# Substitutions in a nanobody designed against ClpS

The nanobody covers a patch of the bacterial Clp protease adaptor ClpS where helices present aromatic and aliphatic side chains among charged ones, next to a loop rich in aspartate. All structures and binding outcomes here come from computation, and none has been measured.

Target sequence: MASADVETIAPPKTREKKSQKDKSTPKLIPRYNVVLLDDDDHTYDYVIEMLRKLFGHSRETAFQMACEVDATGRVIVYTATKERAEFKRDQIHAYGADWRIPHCQGSMSAIIEPAEPEGL

Starting nanobody: QLQLVESGGGLVQPGGSLRLSCEASGFTFSTYHMGWYRQAPGKQRELVAFIFNSGFTIYADSVKGRFTISRDNAKNTVYLQMNSLRPEDTAIYYCATLSPFSSIGGSEGLYWGKGTPVTVSS

The two are predicted to dock like this:
């Protein structure tokens, strides 16, 4: 099961109370996106294989992400706490070269960036 | 020379069916991924269905359960069976191919056919 399908492992879905919700400003740990960046040294198949192995994405999701990074230059592949996002970025950087591209020298590049704030 | 020739488009009433075909040449068909995309007027081209060289298939949510992609490696042909057609399926349908060796961000992305128009109207 791809655990990343539900980005918000939010605190418990306990009984909802409008007044509690209104008083409780979410001072939750800030979330960060892991952003995969394009280059022309890695194939679609490489990206699909890597995203499935490192993040557990379905083949469908991984293919869509590969198409997005190809089309726009970047794609968010994961969202988590800062430390976890940094760990996954480092895994991308350590994944290795694409054997399908003889001149490929190493891994793809990724960055982390703050996820969109929840509100005001 | 890589060529993709679509056929089977046309005018059909809502609820009807069409079968699109795409005959490929100029490459080793069995090793390439194949797909169908569509573009309605004023819209961006969007994925409809995709079939990997392994036979694994992907569908857009809007067509799941109604459309079926298949391939026949002996005939170098990919098909799209379209059932329960709706007016919103009206578009130009493009056959597409992707080498398993095509790079992200490179000039060798998806290669497109010329397209076959499909109109769903009463």
């Amino acid at each position: 099961m791809a655990s990343a399908d539900v980005e918000t492992i939010a605190p418990p879905k306990t009984r909802e109370k409008k007044s509690q919700k209104d008083k409780s400003t979410p001072k939750l740990i800030p979330r960060y996106n892991v952003v995969l960046l394009d280059d022309d040294d890695h194939t679609y198949d490489y990206v699909i294989e890597m995203l499935r192995k490192l993040f557990g994405h379905s083949r469908e999701t991984a293919f869509q992400m590969a198409c997005e990074v190809d089309a726009t230059g970047r794609v968010i592949v994961y969202t988590a706490t800062k430390e976890r996002a940094e760990f996954k970025r480092d895994q991308i950087h350590a994944y290795g070269a694409d054997w399908r591209i003889p001149h490929c020298q190493g891994s793809m590049s990724a960055i982390i960036e703050p996820a969109e704030p929840e509100g005001l | 020379q890589l060529q993709l020739v679509e056929s089977g488009g046309g005018l059909v009433q809502p609820g009807g069916s069409l079968r699109l075909s795409c005959e490929a040449s100029g490459f080793t068909f069995s090793t390439y991924h194949m797909g169908w995309y569509r573009q309605a007027p004023g819209k961006q081209r969007e994925l409809v269905a995709f079939i990997f060289n392994s036979g694994f298939t992907i569908y857009a949510d809007s067509v799941k359960g109604r459309f079926t992609i298949s391939r026949d490696n002996a005939k170098n042909t990919v098909y799209l069976q379209m059932n329960s057609l709706r007016p919103e399926d009206t578009a130009i349908y493009y056959c597409a191919t992707l080498s398993p060796f095509s790079s992200i961000g490179g000039s060798e992305g998806l290669y497109w056919g010329k397209g076959t128009p499909v109109t769903v109207s009463s």

Residues are numbered sequentially along each chain, without an antibody numbering scheme. At the start, the binder's CDR2 loop lies against target I48, R59, E60 and F63, while H33 in CDR1 hydrogen-bonds to target D45. CDR3 reaches the target's acidic loop, Y44 and D70. Each variant is compared with the parent, meaning the best design so far.

1. What does S103Y in CDR3 do? It gives a poorer predicted binder, and the starting design remains the parent. The serine rests against target D40 and hydrogen-bonds to its backbone. With tyrosine, the complex cannot be modelled reliably, so its contacts are unknown. A bulky, rigid ring may be hard to accommodate beside this loop.

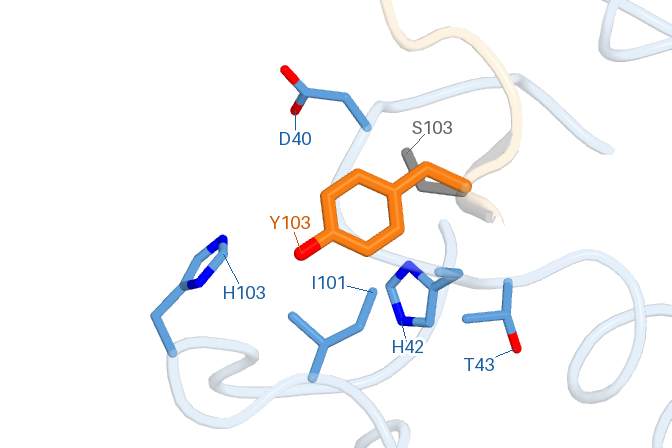
S103Y near target D40, H42, T43 and I101, with the old side chain gray, the new one orange and target residues blue. Here and below, any dashes link polar atoms that lie close in one sampled model; the text follows the consensus of the predictions, so the two can differ.

2. How does S54D in CDR2 fare? This variant is a much better predicted binder and becomes the parent. The serine only grazes target R59, whereas aspartate forms a salt bridge with it. As the sole substitution, it earns the credit, probably because its negative charge meets a positive spot on a largely acidic surface.

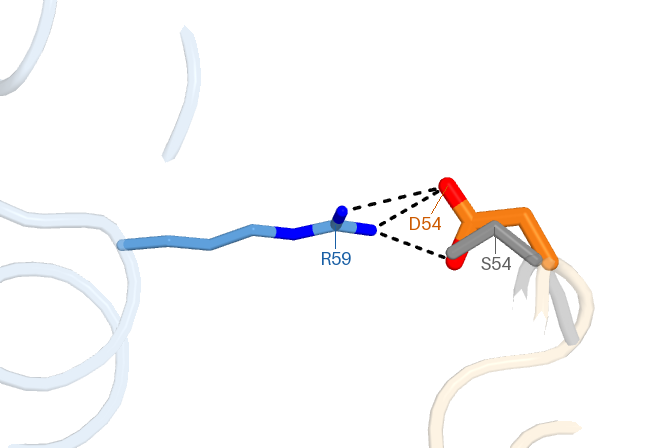
S54D beside target R59.

3. What follows from F56Y+Y59P+L110F? The result is a better predicted binder, and all three substitutions are carried forward. In CDR2, position 56 still lies against target R59, and position 59 still only brushes target E60. In CDR3, L110 has no consistent partner, but F110 settles against target Y44. That aromatic contact is a plausible source of the gain, although this variant does not isolate it.

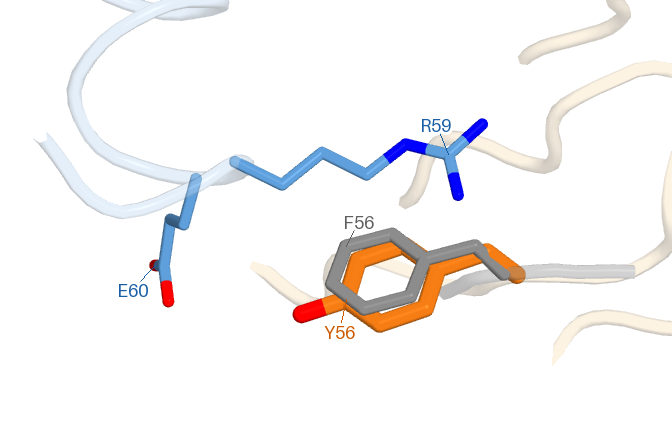
F56Y with target R59 and E60.

4. Does F52W+P100H help or hurt? It makes a much poorer predicted binder and is dropped. In CDR2, F52 lies against target I48, R59 and F63, and tryptophan loses the I48 contact. In CDR3, histidine trades the proline's glancing contacts for a hydrogen bond to target D45, while binder S102 gains a backbone bond to target Y44. The new bonds may fail to offset a poorer ring fit or the loss of proline's rigidity.

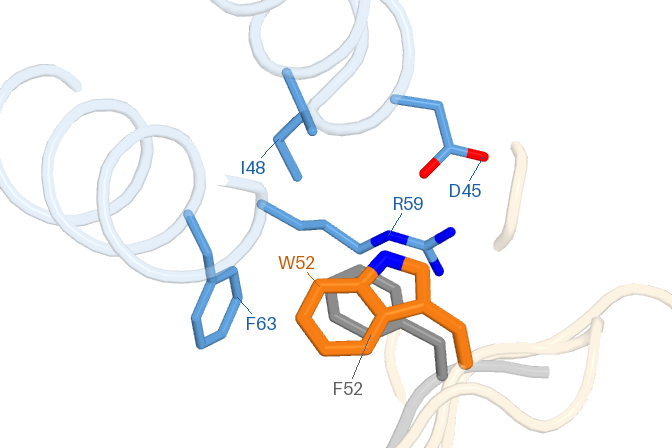
F52W among target D45, I48, R59 and F63.

5. What happens with S103G+S107G in CDR3? This is a better predicted binder and the new parent. G103 gives up the serine's hydrogen bond to target D40. Position 107, previously without a steady partner, now bonds through its backbone to target D70, as does binder G106, and binder I104 gains contact with target V69. Glycine's freedom to bend may let the loop settle closer. The gain comes despite losing the salt bridge from binder K64 to target E60, though binder D61 also stops crowding that like charge.

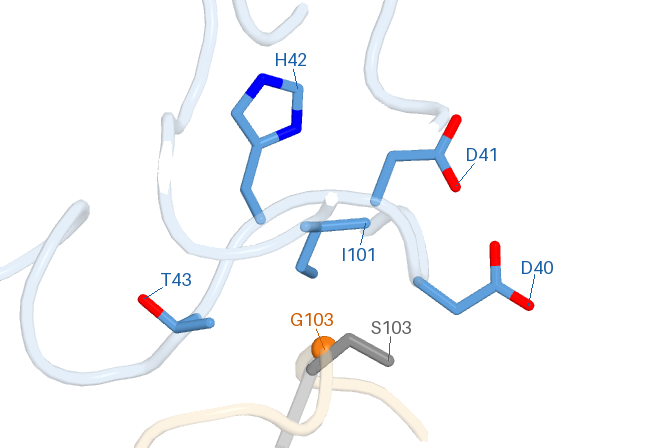
S103G beside target D40, D41, H42, T43 and I101.

6. How does F50L+F101V+I104R compare with the parent? It is a much poorer predicted binder, so the parent stays. In the parent, F50 of CDR2 rests on target F63, F101 of CDR3 makes only light contacts, and I104 nestles among target D38, T43, Y44, V69 and D70. The variant has no trustworthy placement on the target. Forcing a long, charged arginine into a partly hydrophobic site is one possible cause, but the three effects cannot be separated.

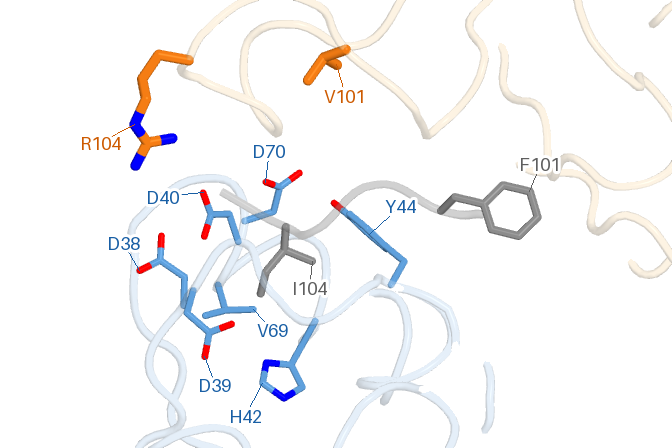
I104R and F101V, overlaid on the parent's pose, with target residues including D38, H42, Y44, V69 and D70.

7. What does S102T in CDR3 change? Predicted binding is about the same, and serine is kept. Serine skims target H42, T43, Y44 and I101, and threonine skims all of these but H42. The added methyl group seems to find neither a useful contact nor an obstacle.

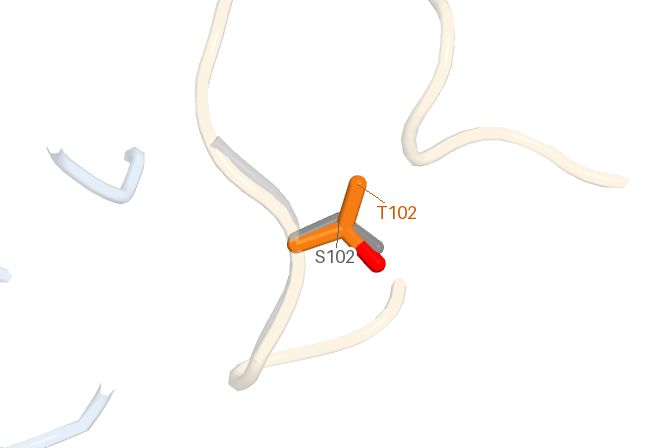
S102T, with no target residue near enough to be drawn.

8. Where does H33R+F52V rank? It is a far poorer predicted binder than the parent and is set aside. The substitutions replace the CDR1 histidine that bonds to target D45 and the CDR2 ring that covers target I48, R59 and F63. No dependable complex emerges. Arginine could in principle pair with aspartate but may be too long here, while valine may be too short to replace the ring.

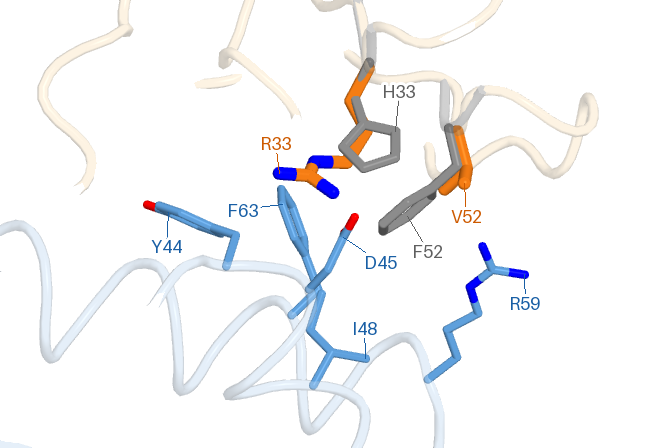
F52V and H33R, overlaid on the parent's pose, with target Y44, D45, I48, R59 and F63.

9. What is the effect of F110V in CDR3? The variant is a much poorer predicted binder, and phenylalanine stays. Its ring lies against target Y44, whereas valine loses that contact and only grazes target D70. A new backbone bond from binder G107 to target D70 does not compensate. This single substitution supports the inference that F110 contributes to the gain in variant 3.

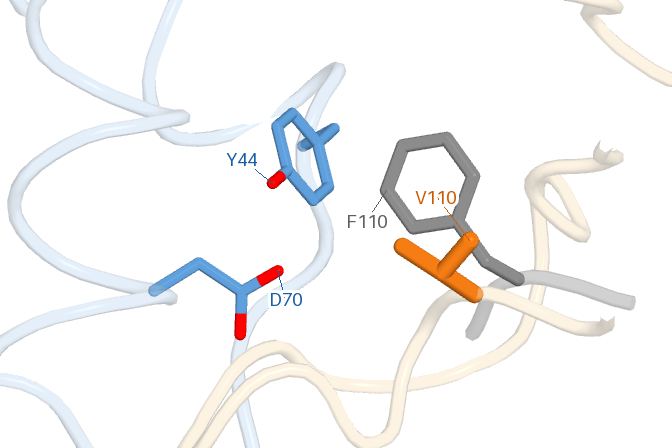
F110V with target Y44 and D70.

10. How does the design respond to F101Y+G103R+G106L in CDR3? It becomes a poorer predicted binder, so none is kept. Binder Y101 leans on target R100, and binder R103 contacts target I101 and bonds to the target's D40 backbone, both replacing light contacts. However, L106 loses the glycine's backbone bonds to target D70. Those bonds, or the loop shape behind them, may matter more than the added side-chain contacts.

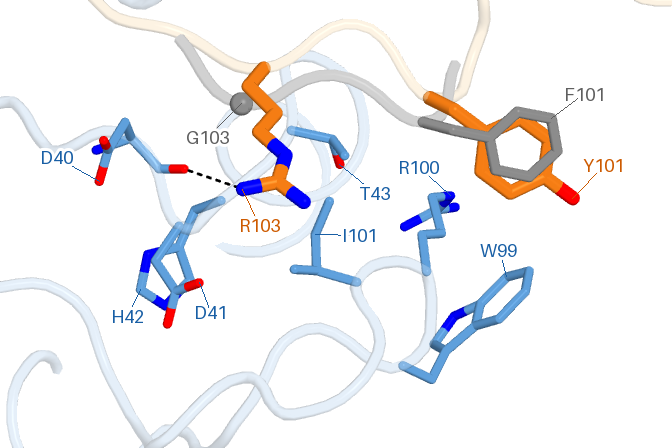
G103R and F101Y near target D40, H42, T43, R100 and I101.

11. What about F101S+G103R? This pair gives a much poorer predicted binder and is discarded. Binder S101, like the phenylalanine, makes only faint contacts, and R103 again reaches target D40 and I101. Binder G106 and G107 lose their bonds to target D70 even though neither is substituted. This suggests that a change in one part of CDR3 can shift the backbone further along.

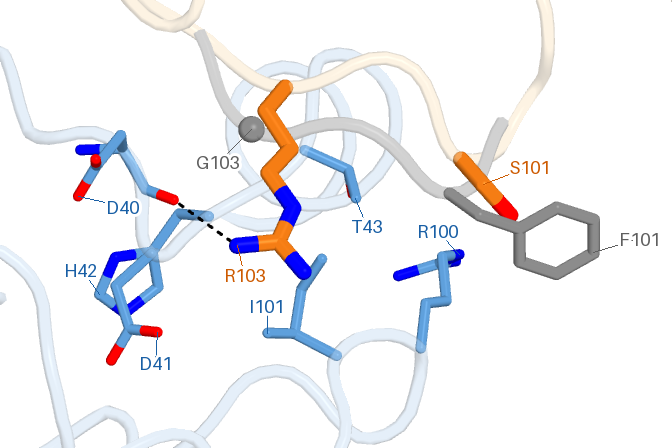
G103R and F101S near target D40, H42, T43, R100 and I101.

12. What comes of G105A in CDR3? It is roughly level with the parent as a predicted binder and is not adopted. Alanine keeps the backbone bond to target D70 and adds contact with target D38. Meanwhile, binder I104 leaves D38, meets target V47 and A66, and gains a backbone bond to target D39. The methyl group appears to redistribute contacts without a net benefit.

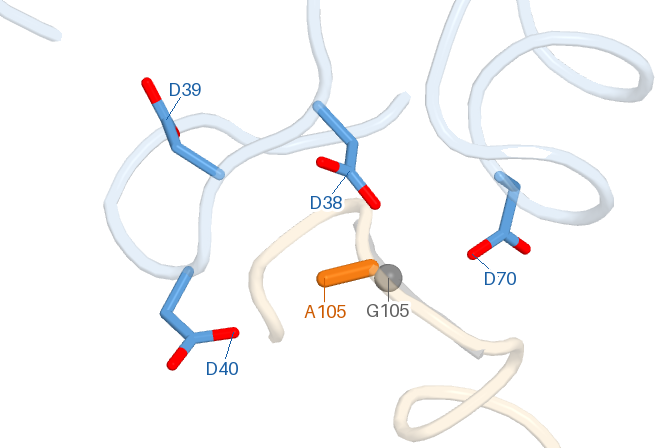
G105A beside target D38, D39, D40 and D70.

13. How does F50I in CDR2 turn out? It yields a poorer predicted binder, leaving the parent unchanged. Both side chains rest on target F63, so the contacts do not clearly explain the drop. An aromatic ring may cover F63 better than a branched chain does, and framework residue D61 of the binder now sits near the like charge of target E60.

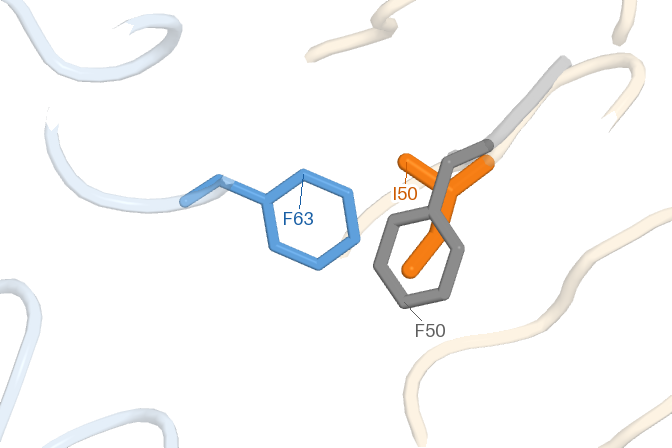
F50I with target F63.

14. Does I104G in CDR3 raise or lower the ranking? The variant is a poorer predicted binder, and isoleucine is retained. Glycine preserves the backbone hydrogen bond with target H42 but gives up the packing against target D38, T43, Y44, V69 and D70. The loss probably reflects the space left empty by the side chain.

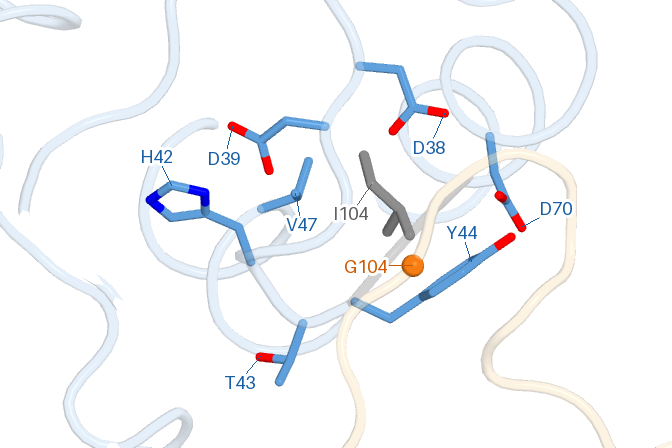
I104G among target D38, H42, T43, Y44, V47 and D70.

15. What does I104P do at the same position? It produces a much poorer predicted binder and is not kept. Proline retains much of the packing, touching target T43, Y44, V47, V69 and D70. It has no amide hydrogen to donate, however, and the backbone bond with target H42 disappears, as does the one between the backbones of binder G106 and target D70. Set beside I104G, this suggests that backbone bonding and shape matter at least as much as filling the site.

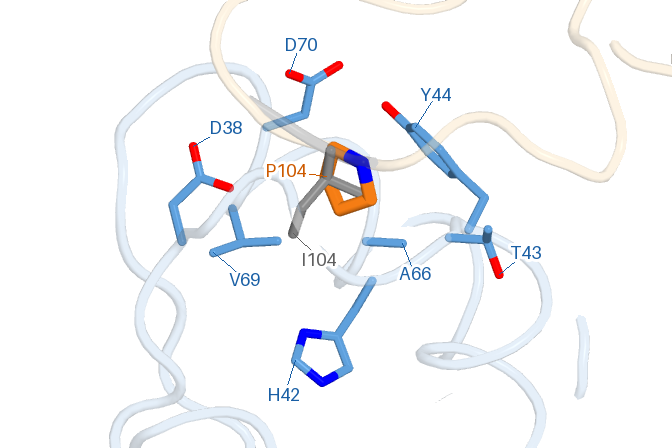
I104P among target H42, T43, Y44, V69 and D70.

16. How does Y56P+F101W+G103S perform? It is a far poorer predicted binder, and the parent stands. In CDR2, proline loses the tyrosine's packing against target R59 and E60. In CDR3, W101 gains firmer contact with target R100, and S103 restores the bond to target D40. Yet binder G106 releases target D70, and binder F110 leaves target Y44. Disruption of either loop, or both, could be responsible.

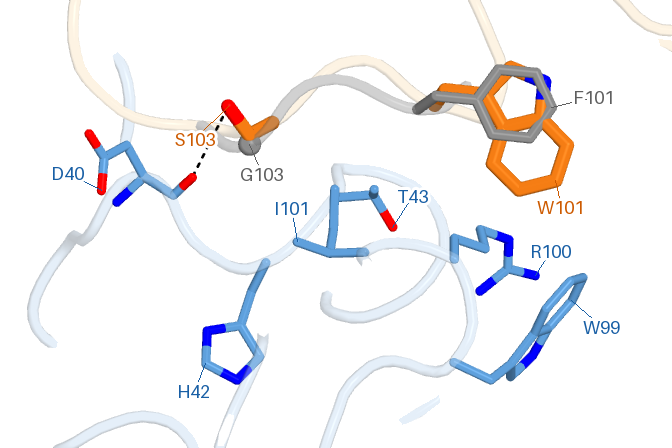
G103S and F101W near target D40, H42, T43, R100 and I101.

17. What results from F52L+G105S+G107L? A much poorer predicted binder results, and the set is dropped. In CDR2, L52 only brushes target R59, losing the ring's packing there and on target I48 and F63. In CDR3, S105 keeps its backbone bond to target D70, but L107 does not. The contacts point toward positions 52 and 107 without establishing either as the cause.

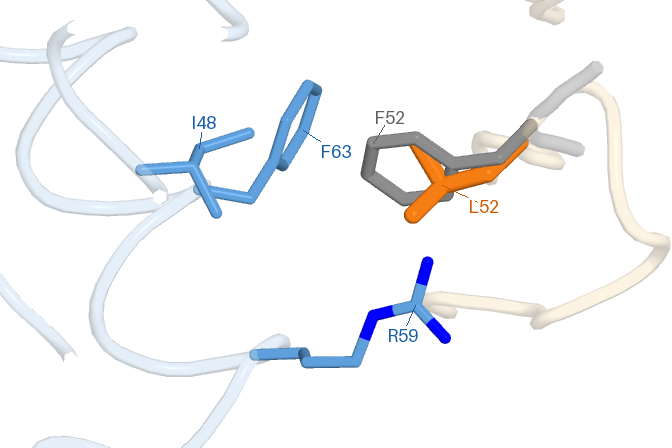
F52L with target I48, R59 and F63.

18. Where does Y56S+S102Y+G103K leave the design? It is a much poorer predicted binder and does not replace the parent. Binder S56 swaps ring packing for a hydrogen bond to target R59. In place of light contacts, binder Y102 lies against target Y44 and bonds to target D70, while binder K103 bonds to the target's D40 backbone. However, binder G106 and G107 lose their bonds to D70. The larger side chains may make their contacts at the expense of the loop's fit.

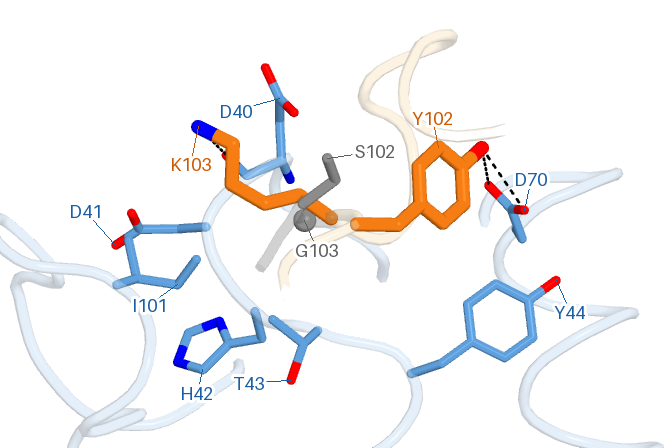
G103K and S102Y near target D40, D41, Y44, D70 and I101.

The best design overall is variant 5, which carries S54D+F56Y+Y59P+S103G+S107G+L110F. It is a much better predicted binder than the start, and its interface is modelled with confidence.

Final nanobody: QLQLVESGGGLVQPGGSLRLSCEASGFTFSTYHMGWYRQAPGKQRELVAFIFNDGYTIPADSVKGRFTISRDNAKNTVYLQMNSLRPEDTAIYYCATLSPFSGIGGGEGFYWGKGTPVTVSS

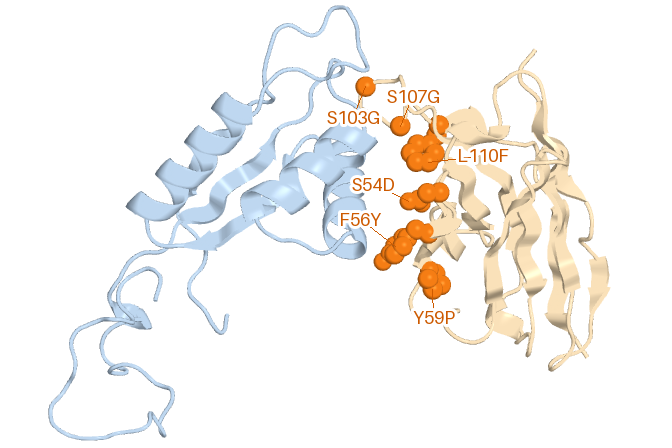
The final complex, with the target pale blue, the binder pale orange and side chains that differ from the start as orange spheres.

Against the target's I48, R59, E60 and F63, the predictions favor an aromatic CDR2 with a well-placed negative charge. Binder F50 and F52 cover the hydrophobic patch, Y56 and I58 pack alongside, and D54 pairs with target R59. Single substitutions support F50 and D54, while the case for F52 and Y56 rests on combined ones. Nearby, binder H33 supplies a hydrogen bond to target D45.

In CDR3, the predictions favor a hydrophobic residue at 104 whose backbone can bond with target H42, and an aromatic ring at 110 that joins binder L98 on target Y44. Glycines at 103, 106 and 107 appear to help the loop's backbone reach target D70, while alanine at 105 and threonine at 102 are tolerated. The changes to avoid are shrinking the aromatic anchors, placing glycine or proline at 104, and crowding the glycine-rich turn with large side chains, since variants that do so are poorer predicted binders even when they gain new contacts.